User: What surface does this 65-residue minibinder cover on the ribonuclease P protein component from Actinomycetes?

Target: MLPTDNRLRRREDFATAVRRGRRAGRPLLVVHLRSGSTDPHASGESAPPTRAGFVVSKAVGGAVVRNRVKRRLRHLMRERLSELPPGSLVVVRALPGAGDADHAQLARDLDAALQRLQGRGAR

Starting binder: NENEPLTPAERAAKLAEMERLMVKQLLIHARVFEESGDEDAYERDPEFNALDRRYVALYRRVYGR

The predicted pose of the binder on its target:
């Protein structure tokens, strides 16, 4: 489970992640990322925490399967929050294949998507 | 797998429509989450689900998945 402060809840934040962020599609999932600031002094007092939201298509499976996929994705994303600049907004959408995927397959797709979305940071 | 390659213009149009659908879905999700306190309430929303089917169909065409 994600901590409450790391959950996307606001309509504006969801829209920002999609409209002003970047997108990476993988076989099992799609990630939208609006990167936060890499400068620890950018907001001084309170760089907001990275926040993540999850959408699991009904094409993934029945309720039990979808709940399992949500729990897996929340767990995987929680472990990766520190890899993103503070204030990042992330939306992860699970695609139909995620219902039959194991943990390692989901992790590989999430990591590949996040790496692609951050691959320009070294410049 | 798609047998018809998309032109650049077709791909751009489908990506733009996918973004529109996702924004609508996320606004519904955010609203029903706030109203119910249930992060999964979007699963019961008929409009969300209709948009999701369209999104998935477009995704499959664009990415061959």
């Amino acid at each position: 489970m994600l901590p409450t402060d790391n959950r996307l809840r606001r309509r504006e934040d969801f829209a920002t992640a999609v409209r002003r962020g970047r997108r990476a599609g993988r076989p099992l999932l799609v990630v939208h990322l609006r990167s936060g600031s890499t400068d620890p002094h950018a907001s001084g007092e309170s760089a907001p925490p990275t926040r993540a939201g999850f959408v699991v298509s009904k094409a993934v499976g029945g309720a039990v399967v979808r709940n399992r996929v949500k729990r897996r994705l929340r767990h995987l994303m929680r472990e990766r929050l520190s890899e993103l600049p503070p204030g990042s907004l992330v939306v992860v959408r699970a695609l139909p294949g995620a219902g039959d995927a194991d943990h390692a397959q989901l992790a590989r797709d999430l990591d590949a998507a996040l790496q692609r979305l951050q691959g320009r940071g070294a410049r | 797998n798609e047998n018809e390659p998309l032109t650049p213009a077709e791909r751009a149009a489908k990506l733009a429509e996918m973004e529109r659908l996702m924004v609508k879905q996320l606004l519904i999700h955010a609203r029903v989450f706030e109203e119910s306190g249930d992060e999964d309430a979007y699963e019961r929303d008929p409009e969300f689900n209709a948009l999701d089917r369209r999104y998935v169909a477009l995704y499959r065409r664009v990415y061959g998945r």

Advisor: It covers a hydrophobic patch, including target F14, V18, V30, V55 and V91, bordered by basic residues such as K58, R66, K70, R74 and R93. Two binder helices lie across the patch, and the loop between them runs past target V56 and K58. All structures and binding effects here are computed, and none has been checked by experiment.

User: How does the first step, E43L in the binder's loop, fare?

Advisor: It ranks far better than the start and becomes the incumbent, the design that the next mutation builds on and is compared with. Glutamate forms salt bridges with target R66 and K70. Leucine gives these up, keeps the backbone hydrogen bond to K58 and rests against K58 and R66. The aliphatic stems of those side chains may suit a nonpolar partner, though contacts also shift along the binder's first helix.

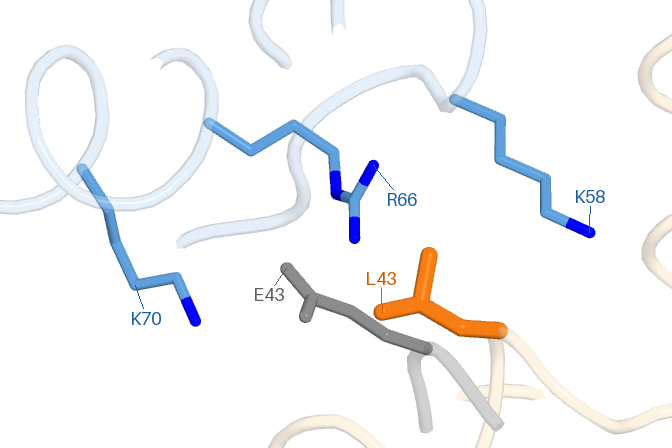
E43L beside target K58, R66 and K70, with the old side chain gray, the new one orange and target residues blue. In every panel, a dashed line is a polar contact in that particular model; a bond that most other predictions lack is treated as absent in the text.

User: What about Y42H, next door?

Advisor: The variant is expected to be a stronger binder, and H42 is carried forward. Histidine keeps the hydrogen bond to the target's V56 backbone but loses tyrosine's contact with V55. Binder L43, F48 and D52 gain contacts with target S57, so a smaller residue may let its neighbors settle closer.

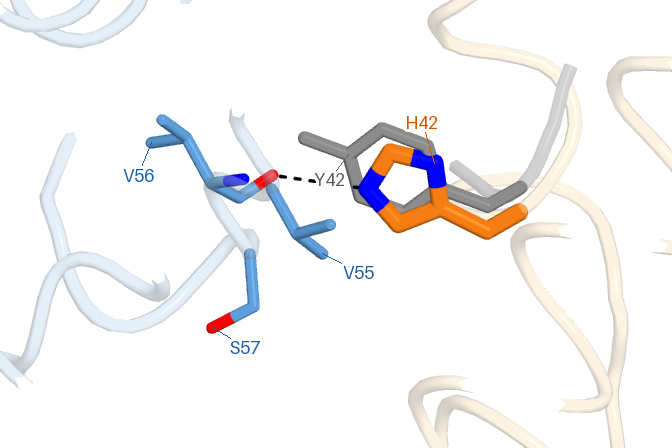
Y42H with target V55, V56 and S57.

User: And E19H, in the first helix?

Advisor: It ranks about level with the incumbent, so E19 stays. A salt bridge with target R23 becomes a hydrogen bond, and both side chains lie against that arginine. The charge appears dispensable here.

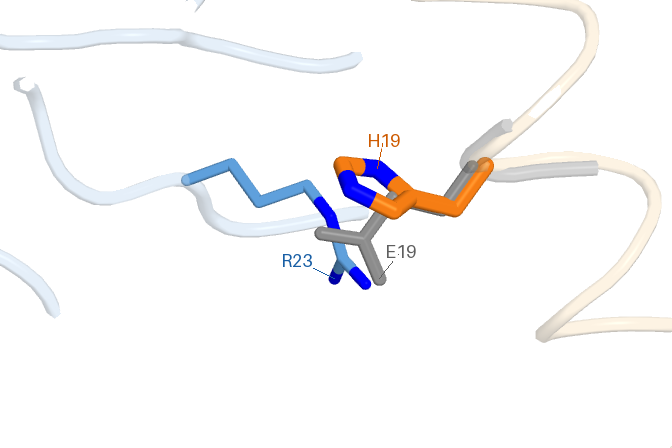
E19H with target R23.

User: What does M22G do in the same helix?

Advisor: It is computed to be favorable and joins the incumbent. Methionine lies against target V30 and R93, whereas glycine only grazes R93. Binder Y55 now gains contact with R93, so removing bulk may help the second helix approach, despite glycine's usual cost to helix stability.

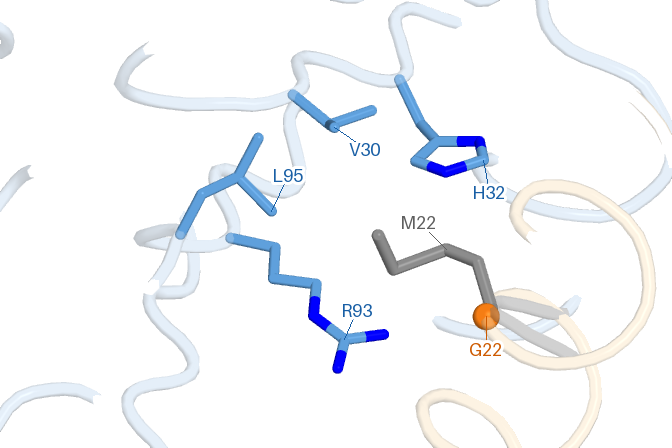
M22G with target V30, H32, R93 and L95.

User: How does L27A compare?

Advisor: It is computed to be neutral and is not kept. Leucine reaches from the first helix to target A15 and R19, while alanine makes no lasting contact, which suggests that this packing contributes little.

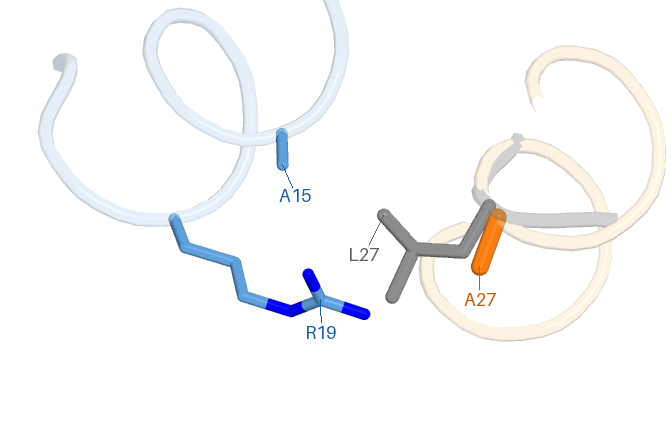
L27A with target A15 and R19.

User: What happens with H29F?

Advisor: The ranking hardly moves, and H29 remains. Either ring sits against target F14 and V55, so phenylalanine seems to do the job that histidine already does for the first helix.

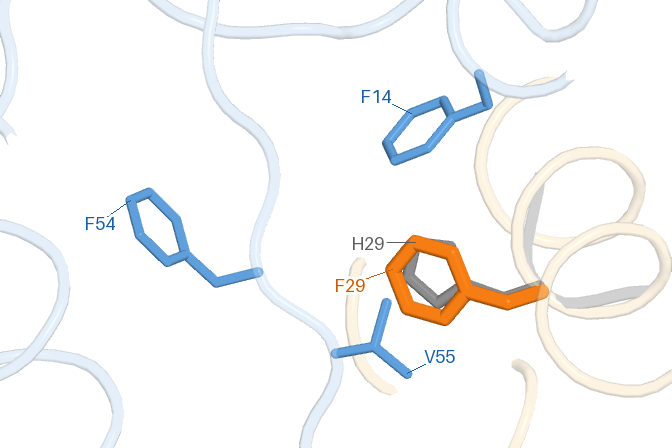
H29F with target F14, F54 and V55.

User: And Y63W, near the end of the second helix?

Advisor: Binding is expected to be about the same, so the incumbent stands. Both aromatics lean on target P27, and the larger ring finds no additional partner.

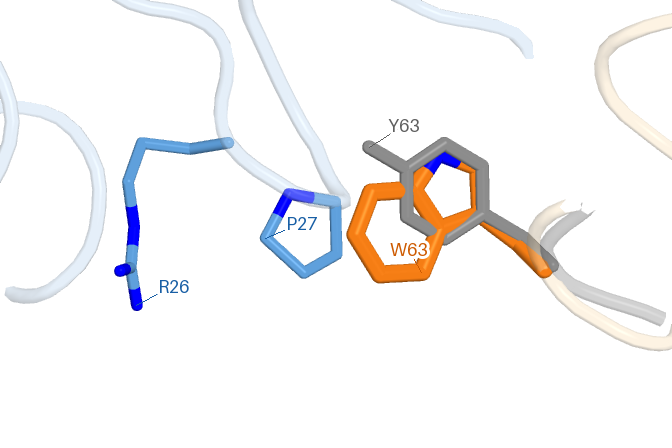
Y63W with target R26 and P27.

User: What comes of Q25E, in the first helix?

Advisor: This step ranks about the same and is set aside. Glutamine's hydrogen bond to target R93 becomes a salt bridge. Either polar partner apparently serves the arginine, with no clear reward for the charge.

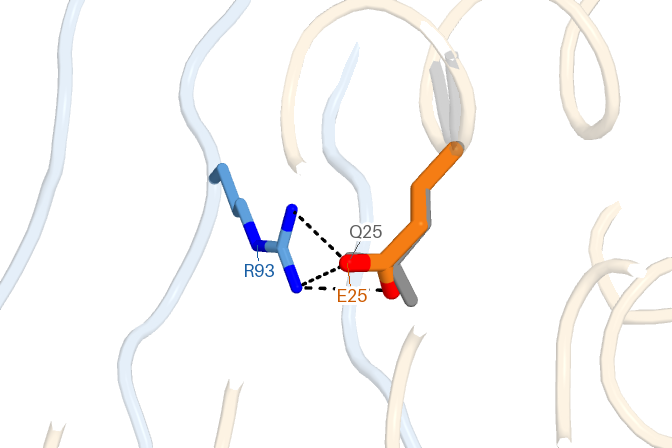
Q25E with target R93.

User: How about A30G?

Advisor: Its computed effect is negligible, and alanine stays. The methyl group on the first helix nestles against target R11 and F14, which glycine scarcely reaches. That small contact seems to matter little.

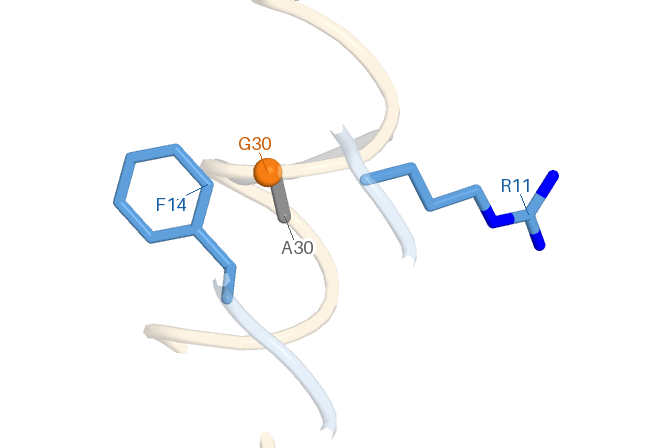
A30G with target R11 and F14.

User: Back in the loop, what does L43Y give?

Advisor: It ranks alongside the incumbent, which keeps leucine. Leucine touches target S57 and K58 and hydrogen-bonds to K58 through its backbone. Tyrosine lies along K58 and R66 and hydrogen-bonds to R66 and the V56 backbone. Meanwhile binder H42 loses its bond to V56, and F48 and D52 lose their S57 contacts, so gains and losses may cancel.

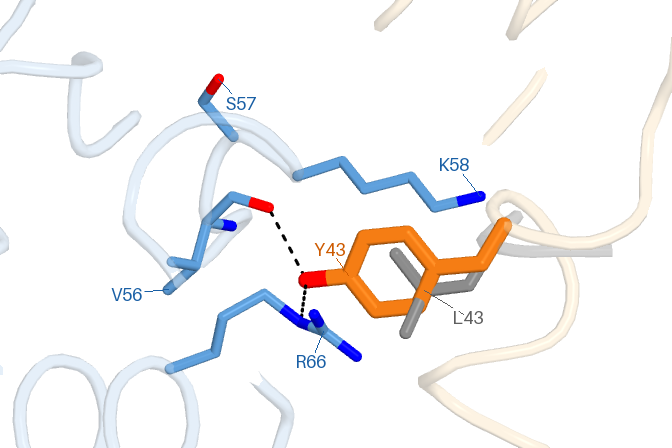
L43Y with target V56, S57, K58 and R66.

User: And D52E, in the second helix?

Advisor: The variant is expected to bind about equally well, and D52 is retained. Both acids hydrogen-bond to target S57 and form a salt bridge with R93, so the site seems to accommodate the extra length.

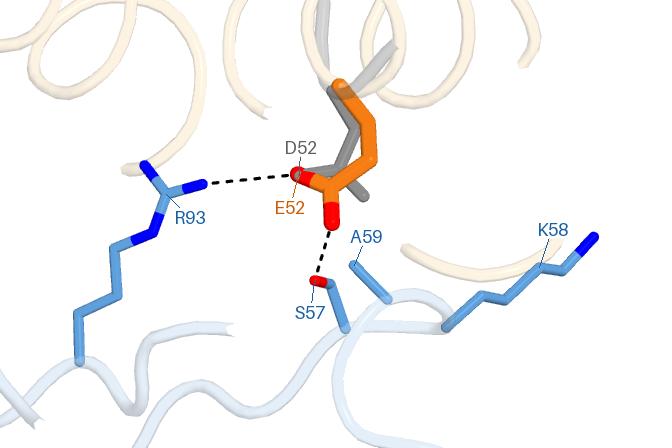
D52E with target S57, K58, A59 and R93.

User: What is the result of H42L?

Advisor: It is computed to make little difference, leaving histidine in place. Leucine trades the hydrogen bond to the target's V56 backbone for packing against S57. Since tyrosine makes that bond and ranks below histidine, modest size may matter more here than the bond.

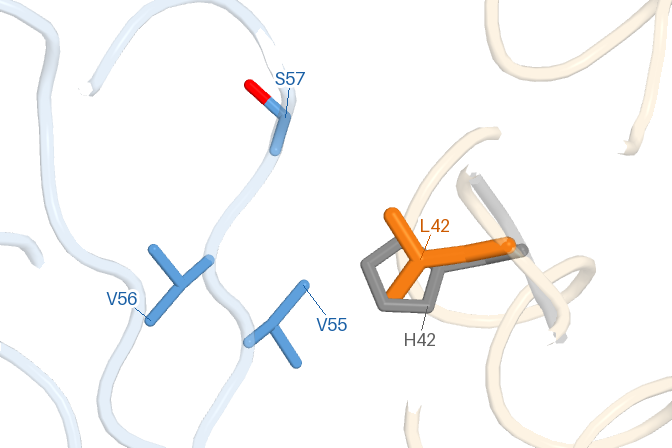
H42L with target V55, V56 and S57.

User: How does Y59D fare in the second helix?

Advisor: It ranks roughly even and is not adopted. Tyrosine hydrogen-bonds to the backbones of target P27 and G97 and rests on L95 and P96, while aspartate keeps only the P96 contact. Binder R65 picks up contacts with P27 and G97, which may compensate.

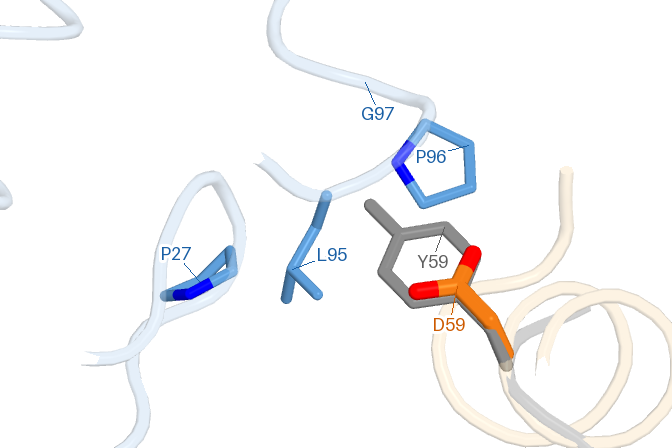
Y59D with target P27, L95, P96 and G97.

User: What does G22E do?

Advisor: The mutation is computed to be neutral, so glycine stays. Where glycine just brushes target R93, glutamate forms a salt bridge with R23, hydrogen-bonds to H32 and touches V30. These polar partners may offset the cost of fitting a side chain back in.

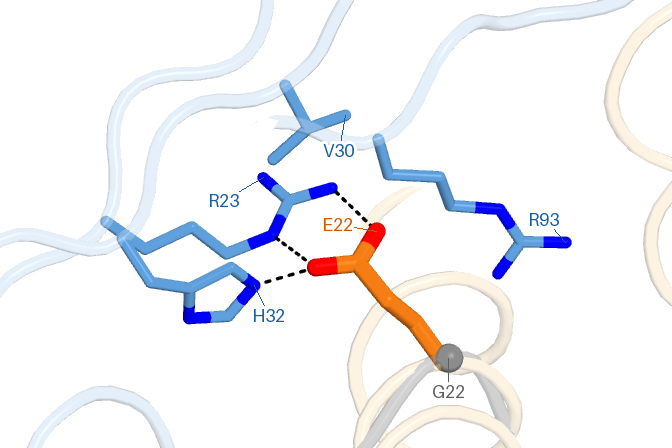
G22E with target R23, V30, H32 and R93.

User: And G22W?

Advisor: This variant is expected to be a far weaker binder and is dropped. Tryptophan lies against target R93, which glycine hardly meets, but makes none of glutamate's polar contacts. As methionine also ranks below glycine, hydrophobic bulk here probably hinders the fit of the helix.

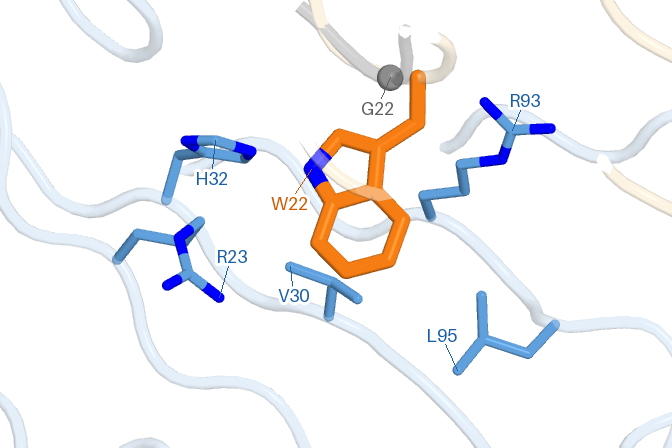
G22W with target R23, V30, H32, R93 and L95.

User: What about Y59Q?

Advisor: It ranks worse, and the incumbent keeps tyrosine. Glutamine only skims target P27, L95 and P96, losing the ring's packing and its hydrogen bonds to the target backbone. Binder R65 gains no contacts this time, which may be why the outcome differs from that of Y59D.

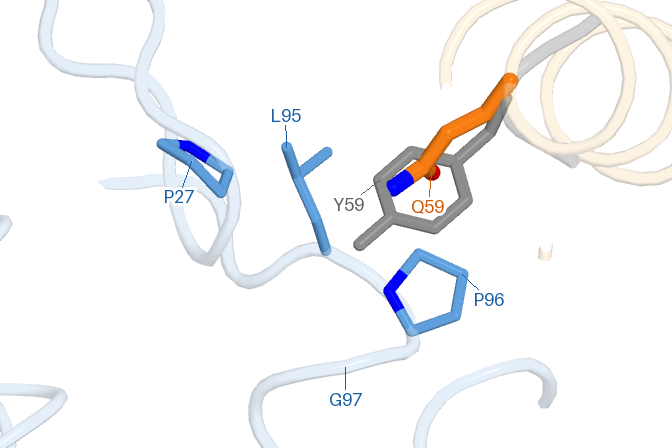
Y59Q with target P27, L95, P96 and G97.

User: How does Y55F compare, a helical turn away?

Advisor: No real change in binding is expected, and Y55 remains. Both rings press against target R93 and L95, suggesting that the hydroxyl adds little.

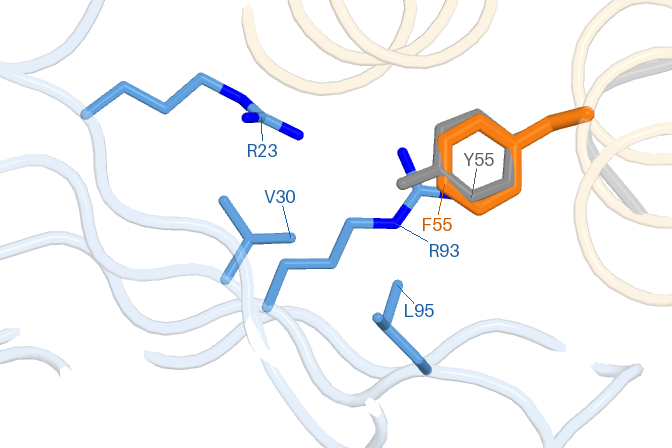
Y55F with target R23, V30, R93 and L95.

User: What happens with Q25F?

Advisor: It is computed to be strongly unfavorable and is rejected. Phenylalanine rests on target R93 but cannot replace glutamine's hydrogen bond, and binder D52 also loses its salt bridge to R93. Disturbing this arginine's polar partners is the likely cost, even though binder Y55 gains a hydrogen bond to it and E19 a salt bridge with target R23.

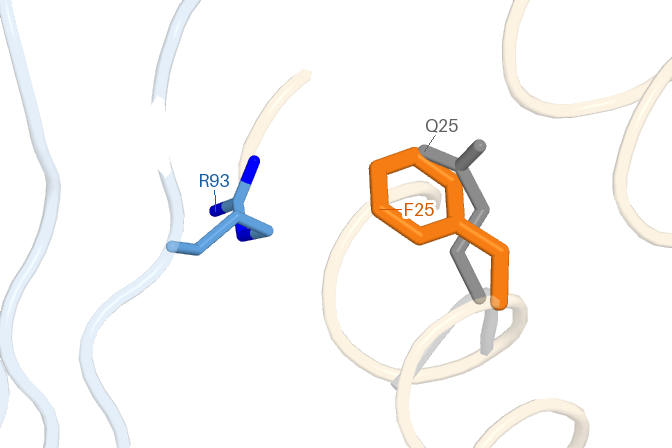
Q25F with target R93.

User: Which design is best overall?

Advisor: The incumbent carrying E43L, Y42H and M22G, which ranks far better than the start and has a confidently predicted interface.

Final binder: NENEPLTPAERAAKLAEMERLGVKQLLIHARVFEESGDEDAHLRDPEFNALDRRYVALYRRVYGR

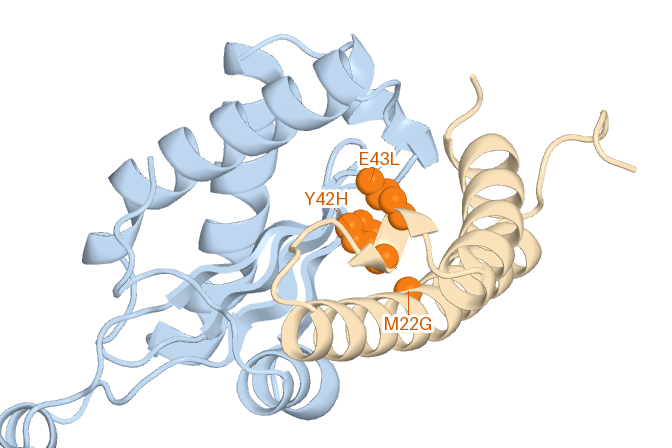
The whole final complex, with the target pale blue, the binder pale orange and the side chains that differ from the start as orange spheres.

User: So what does this target want from a binder?

Advisor: In the binder's loop, the predictions favor leucine or tyrosine over glutamate at position 43, against target K58, even though the surroundings are basic. At 42 they favor a medium-sized residue, histidine or leucine, over tyrosine. Binder E39 and D40 pair with target K70, and E39 also with R74, though no step tests them.

In the first helix, binder L26, also untested, sits on the hydrophobic patch, with a ring at 29 against target F14 and V55. Position 22 does best with glycine or glutamate. Around target R93, the predictions favor polar partners, with glutamine or glutamate at binder 25 and either acid at 52, while either tyrosine or phenylalanine serves at 55. Binder Y59 engages the target near P27 and P96, and positions 19, 27, 30 and 63 are indifferent to the mutations tried.

The predictions argue against hydrophobic bulk at binder position 22, phenylalanine at 25 and glutamine at 59.